The target was the 50S ribosomal protein L6, a component of the large ribosomal subunit, from an unclassified Candidatus Micrarchaeota archaeon; the sequence may cover just one domain. The binding site spanned strands, loops and helical residues in its C-terminal half, and the binder was a 116-residue nanobody. Every structure and effect described here was computed, and none rests on a binding measurement.

Target sequence: MASKIKETVTIQIPQGISASLSGSMVSVSGPKGKASKNLALRGLTIKIEGSTVTLTGPLREVMTANGHIKNMLQGCKDGYSQNMKIIFAHFPMSLEVKGKALTIKNFKGERKPRVANIVGDTKVEIKGQSIVVSGPSKDDVGQTVANMRIATKIVGMDSRIFQDGIYPVKE

Starting nanobody: QVQLVESGGGLVQPGGRLRLSCAASGFTFSKFLMQWYRQSPGTERELVAAISSDGSRTDYGDSVKGRFTISRDNAKTTVYLEMNSLKPEDTATYYCSAIDPDGLYWGRGTQVTVSS

Residues were numbered sequentially along each chain, without an antibody numbering scheme. Each candidate was built from and compared with the best design so far, called the reference.

The first candidate changed Leu33 to Ala in CDR1 and Leu104 to Lys in CDR3, and predicted affinity was lower. Leu33 had rested against target Ile161, Phe162 and Gln163. Leu104 had touched target Lys85 and Ile87 while forming backbone hydrogen bonds with Pro168 and Lys170. No reliable complex emerged, although a new positive charge between two target lysines was a plausible liability.

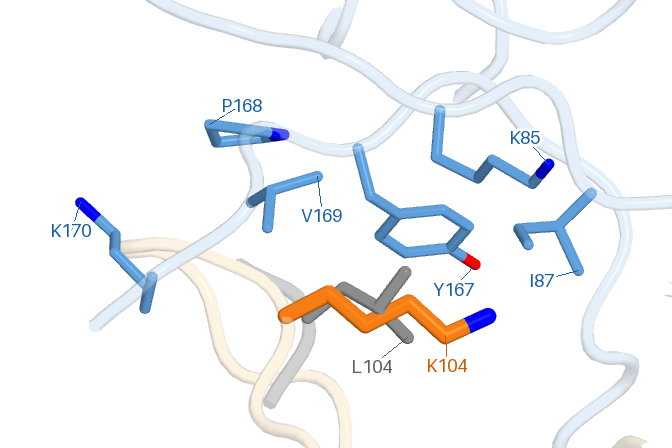
Leu104 to Lys, laid onto the earlier pose near target Lys85, Ile87 and Lys170, with the old side chain gray, the new one orange and target residues blue. These views use one predicted model apiece and draw its polar contacts as dashes; only those that persist from model to model count as bonds in the text.

Leu33 to Ala alone gave a large predicted gain. The alanine kept contact with target Ile161 and formed a backbone hydrogen bond with Ser159. Binder Phe32 now reached target Ser159, and binder Gln35 and Leu47 met target Phe162, although two hydrogen bonds and a like-charge approach disappeared elsewhere. The smaller side chain probably let CDR1 settle closer. This candidate became the reference, and it implicated Lys104 in the preceding loss.

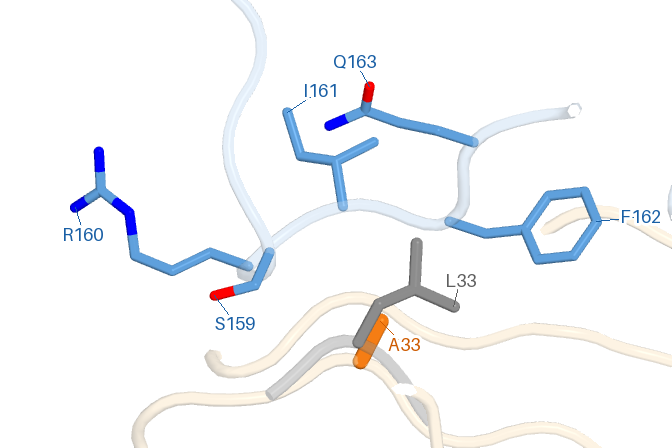
Leu33 to Ala beside target residues Ser159 through Gln163.

Changing Gly103 to Tyr in CDR3 left predicted affinity about the same. Glycine had only grazed the target, whereas the ring lay against target Pro168 and Lys170, and binder Leu104 picked up target Val169. However, binder Pro101 lost its backbone hydrogen bond to target Arg149, perhaps cancelling the benefit. The mutation was not kept.

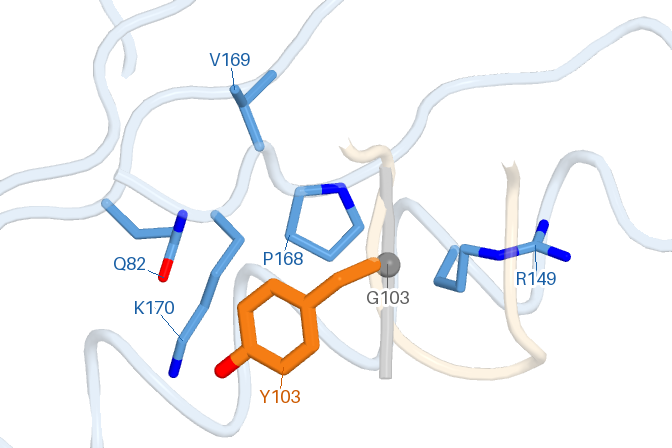
Gly103 to Tyr near target Arg149, Pro168 and Lys170.

With Leu104 to Phe and Tyr105 to Trp, both in CDR3, the modelled interaction became much weaker. Leu104 had contacted target Ile87 and paired its backbone with Pro168 and Lys170, and Tyr105 had leaned on target Lys170. The new rings could not be placed with confidence; either might have crowded that backbone pairing.

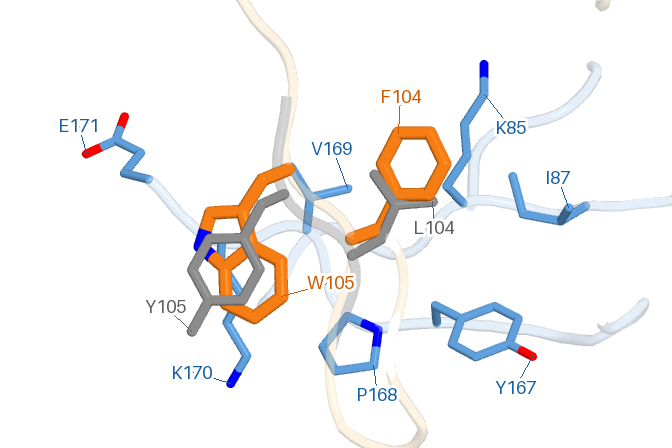
Leu104 to Phe and Tyr105 to Trp near target Ile87, Pro168 and Lys170.

The next candidate combined Ser52 to Tyr in CDR2 with Asp102 to Glu and Gly103 to Arg in CDR3, for a large predicted loss. Ser52 had merely brushed target Arg160, and the other two had skirted target Arg149, Pro168 and Lys170. These light contacts did not explain the result, and no dependable pose was found.

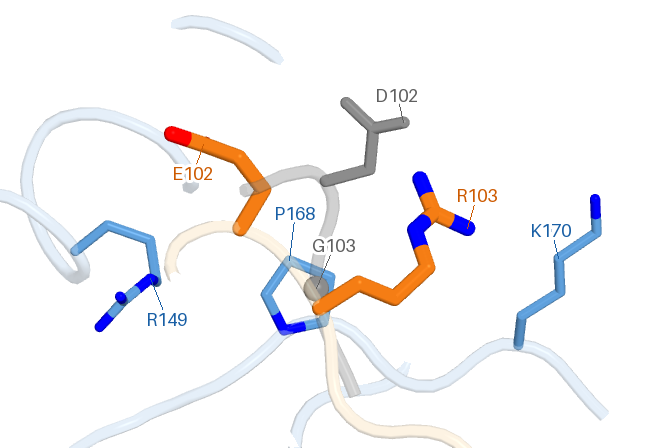
Asp102 to Glu and Gly103 to Arg near target Arg149, Pro168 and Lys170.

Phe32 to Met in CDR1, together with Ile99 to Trp in CDR3, was predicted to diminish binding greatly. Phe32 had covered target Ser159, and Ile99 had sat against target Tyr167. The new arrangement was uncertain, so neither the lost ring nor the added bulk could be singled out.

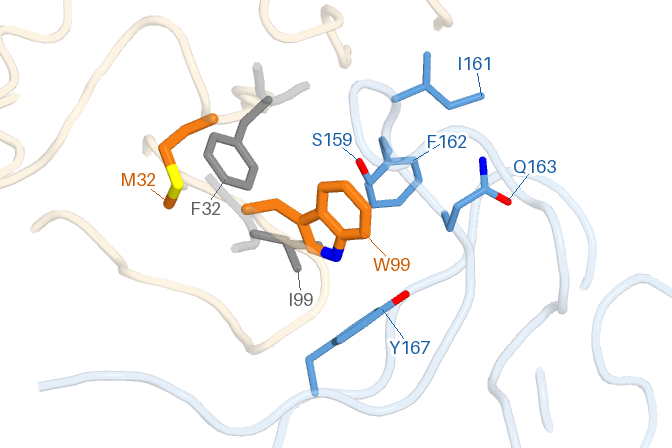
Phe32 to Met and Ile99 to Trp near target Ser159, Phe162 and Tyr167.

For Ser53 to Pro in CDR2, predicted affinity was far lower. The serine had nestled against target Arg160, joined to it by a backbone hydrogen bond. Proline lacks an amide hydrogen and restricts the backbone, either of which could have broken that link, though no credible pose was available to show it.

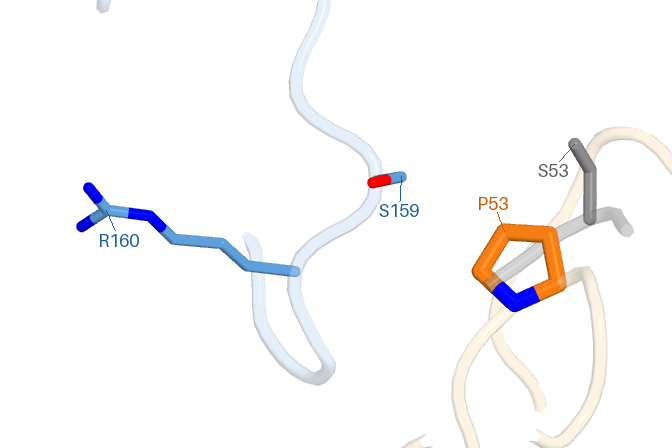
Ser53 to Pro beside target Ser159 and Arg160.

Ser52 to Ala and Asp59 to Glu in CDR2, with Tyr105 to Phe in CDR3, produced no clear predicted change. Ala52 remained peripheral, Glu59 preserved the hydrogen bond to target His90 but not the packing, and Phe105 still met target Lys170. New contacts elsewhere included a salt bridge from binder Asp100 to target Lys170, while binder Arg57 left target Ile161. These conservative mutations seemed tolerated together but were not retained.

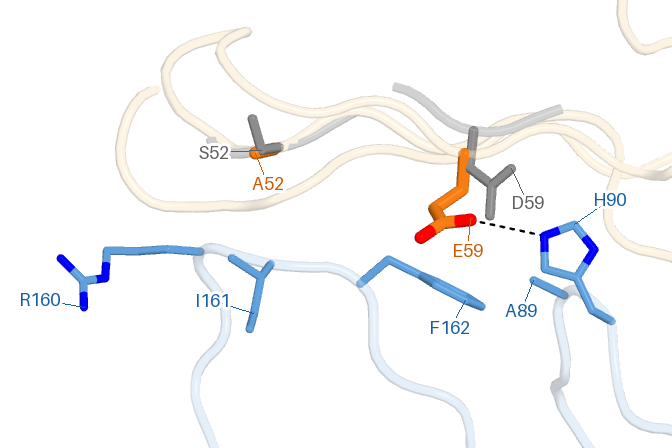
Ser52 to Ala and Asp59 to Glu near target His90, Arg160 and Ile161.

A large predicted loss followed from Ser53 to Asn. Asparagine still touched target Arg160, but the backbone hydrogen bond was gone. Read alongside the proline result, this suggested that a small serine let the two backbones meet, and that side-chain contact was no substitute.

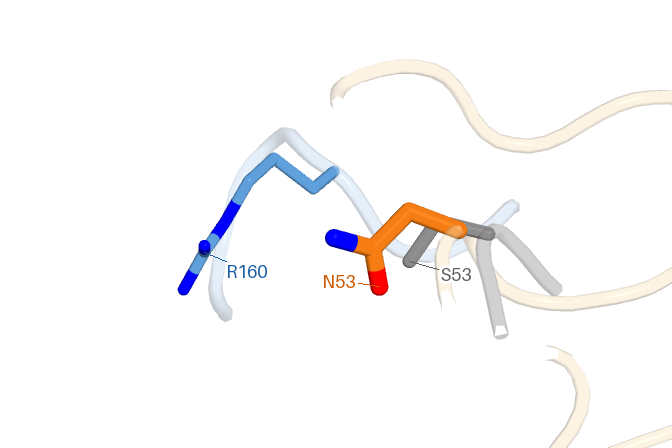
Ser53 to Asn beside target Arg160.

When Phe32 to Met, Asp59 to Arg and Gly103 to Ala were combined, one in each CDR, the modelled interaction weakened sharply. Their new contacts could not be established. Arg59 removed the carboxylate that had bonded to target His90, but Met32 also removed the ring beside target Ser159, and Ala103 restricted a flexible position. The cause remained open.

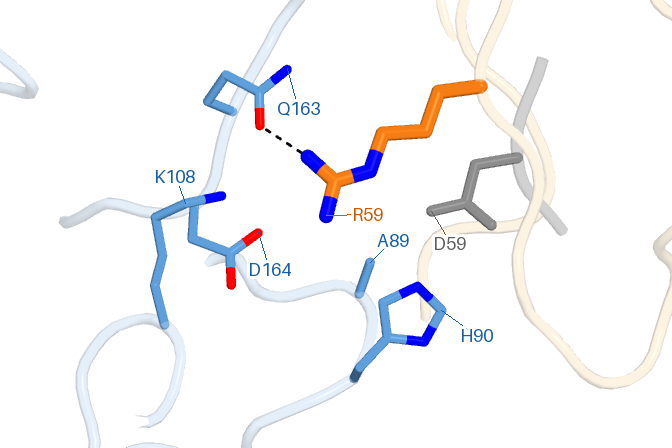
Asp59 to Arg near target Ala89, His90 and Lys108.

Ala33 to Ile in CDR1, with Pro101 to Leu and Leu104 to Lys in CDR3, brought a large predicted loss. All three original residues had made backbone hydrogen bonds: Ala33 to target Ser159, Pro101 to target Arg149, and Leu104 to target Pro168 and Lys170. No trustworthy pose emerged. Bulk at binder position 33 and lysine at 104 were both suspect from earlier candidates.

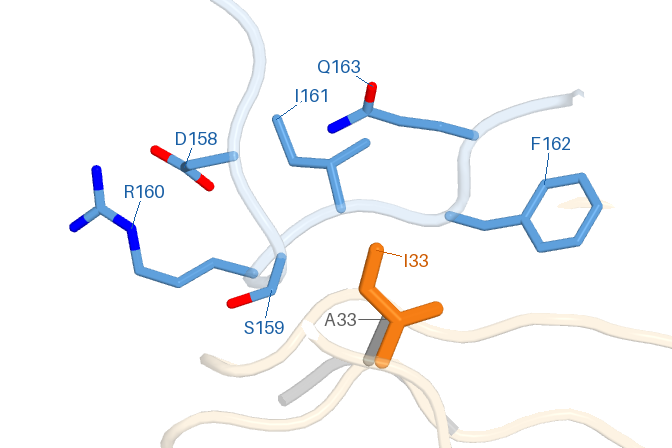
Ala33 to Ile, laid onto the earlier pose near target Ser159, Ile161 and Phe162.

Predicted affinity was much lower with Asp102 to Lys and Gly103 to Asn. Both CDR3 positions had lain at the fringe of target Arg149, Pro168 and Lys170, and the candidate had no well-defined placement. A disturbed loop shape was possible, but the contacts offered no explanation.

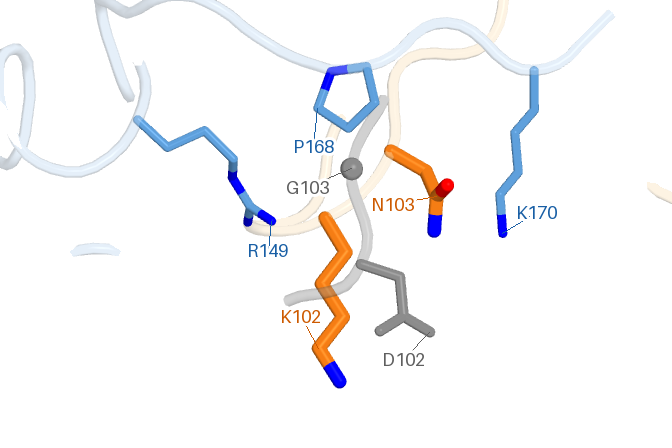
Asp102 to Lys and Gly103 to Asn near target Arg149, Pro168 and Lys170.

Ala33 to Pro, Ser53 to Ile and Asp102 to Thr were together predicted to diminish binding. Pro33 touched target Arg160 and Gln163 instead of Ile161, Ile53 stayed against target Arg160, and Thr102 remained marginal. The backbone hydrogen bonds to target Ser159 and Arg160 both vanished, as did contacts from binder Leu47 and Ala50 to target Phe162. CDR1 and CDR2 had apparently lost their close fit.

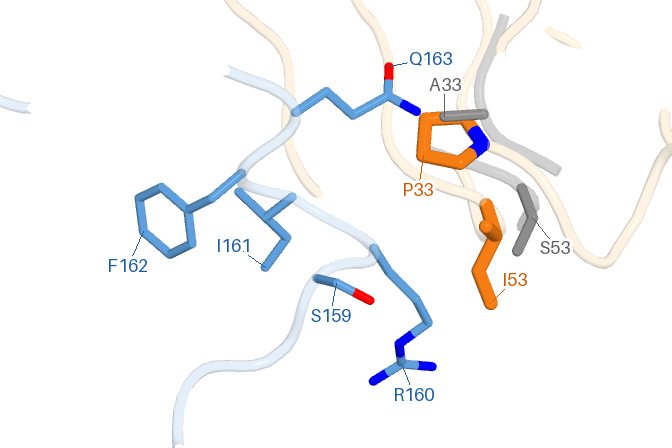
Ala33 to Pro and Ser53 to Ile beside target residues Ser159 through Gln163.

Lys31 to Glu in CDR1 and Asp102 to Arg in CDR3 were predicted to boost binding. Glu31, like the lysine, hardly touched target Ser159 and Arg160, though its negative charge may have suited that arginine. Arg102 now lay against target Lys170 despite their like charges, and binder Leu104 gained target Val169. Neither mutation could be credited alone, and both entered the reference.

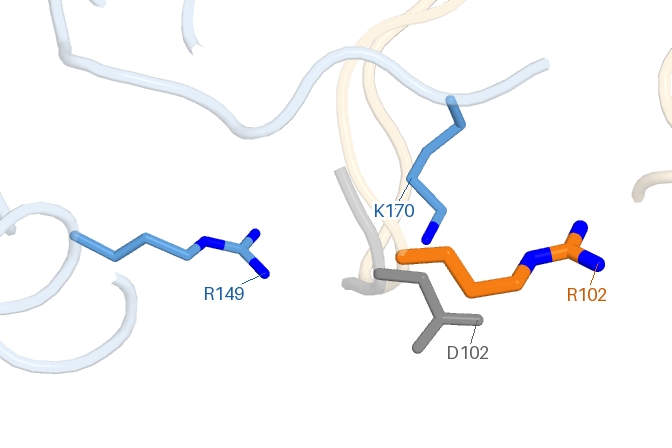
Asp102 to Arg near target Arg149 and Lys170.

The modelled interaction grew stronger with Ala50 to Ser in CDR2, plus Asp100 to Leu and Leu104 to Ile in CDR3. Ser50 maintained contact with target Phe162, and Leu100 was as marginal to target Arg149 as the aspartate had been. Ile104 kept its backbone bonds and its contacts with target Ile87 and Val169, while exchanging Lys85 for Tyr167. Binder Ile99 also reached target Phe162. Better hydrophobic packing was a likely reason, and all three mutations were carried forward without their effects being separated.

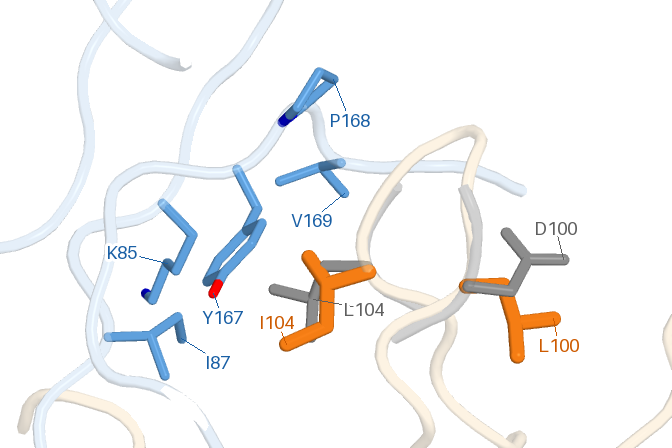
Asp100 to Leu and Leu104 to Ile near target Ile87, Tyr167 and Val169.

Leu100 to Phe gave a predicted loss. Neither side chain did more than graze target Arg149, but binder Arg102 lost its contact with target Lys170. The ring may have acted indirectly by shifting CDR3, and the reference was unchanged.

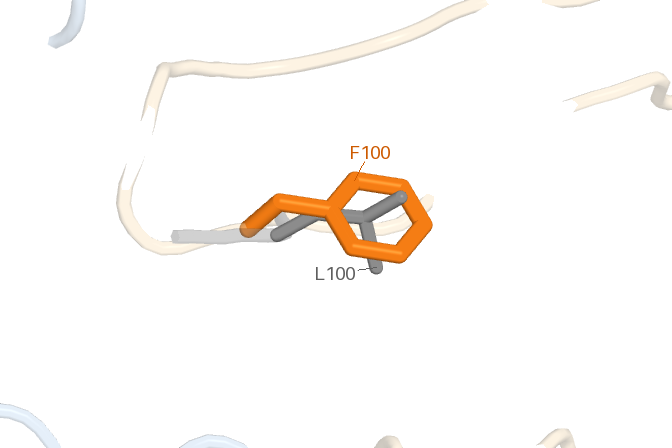
Leu100 to Phe, with no target residue close enough to be drawn.

The best design therefore carried Lys31 to Glu, Leu33 to Ala, Ala50 to Ser, Asp100 to Leu, Asp102 to Arg and Leu104 to Ile. Its interface was confidently modelled, and its predicted affinity was far higher than at the start.

Final nanobody: QVQLVESGGGLVQPGGRLRLSCAASGFTFSEFAMQWYRQSPGTERELVASISSDGSRTDYGDSVKGRFTISRDNAKTTVYLEMNSLKPEDTATYYCSAILPRGIYWGRGTQVTVSS

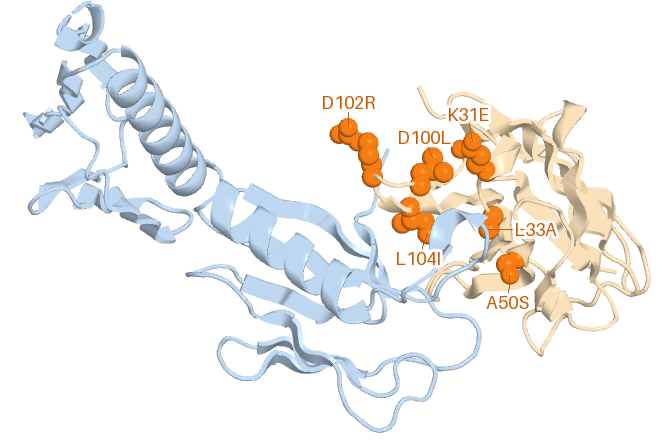
The final complex, with the target pale blue, the binder pale orange and the side chains that differ from the start as orange spheres.

For this target, the predictions favored close backbone pairing supported by compact side chains. On the binder, that meant alanine at 33 and serine at 53, bonding to target Ser159 and Arg160, and an aliphatic residue at 104, bonding to target Pro168 and Lys170 while covering Ile87, Tyr167 and Val169. The favored design also surrounded target Phe162 with binder Gln35, Leu47, Ser50 and Ile99, and paired binder Glu44 with target Lys85 and Pro101 with target Arg149. An acid at binder position 59 suited target His90, and tyrosine or phenylalanine at 105 suited target Lys170. The predictions argued against bulk at binder position 33, replacing Ser53, lysine at 104 and phenylalanine at 100. Large rings at 99 and 104 and methionine at 32 also warranted caution, although they were only tried in combination with other mutations.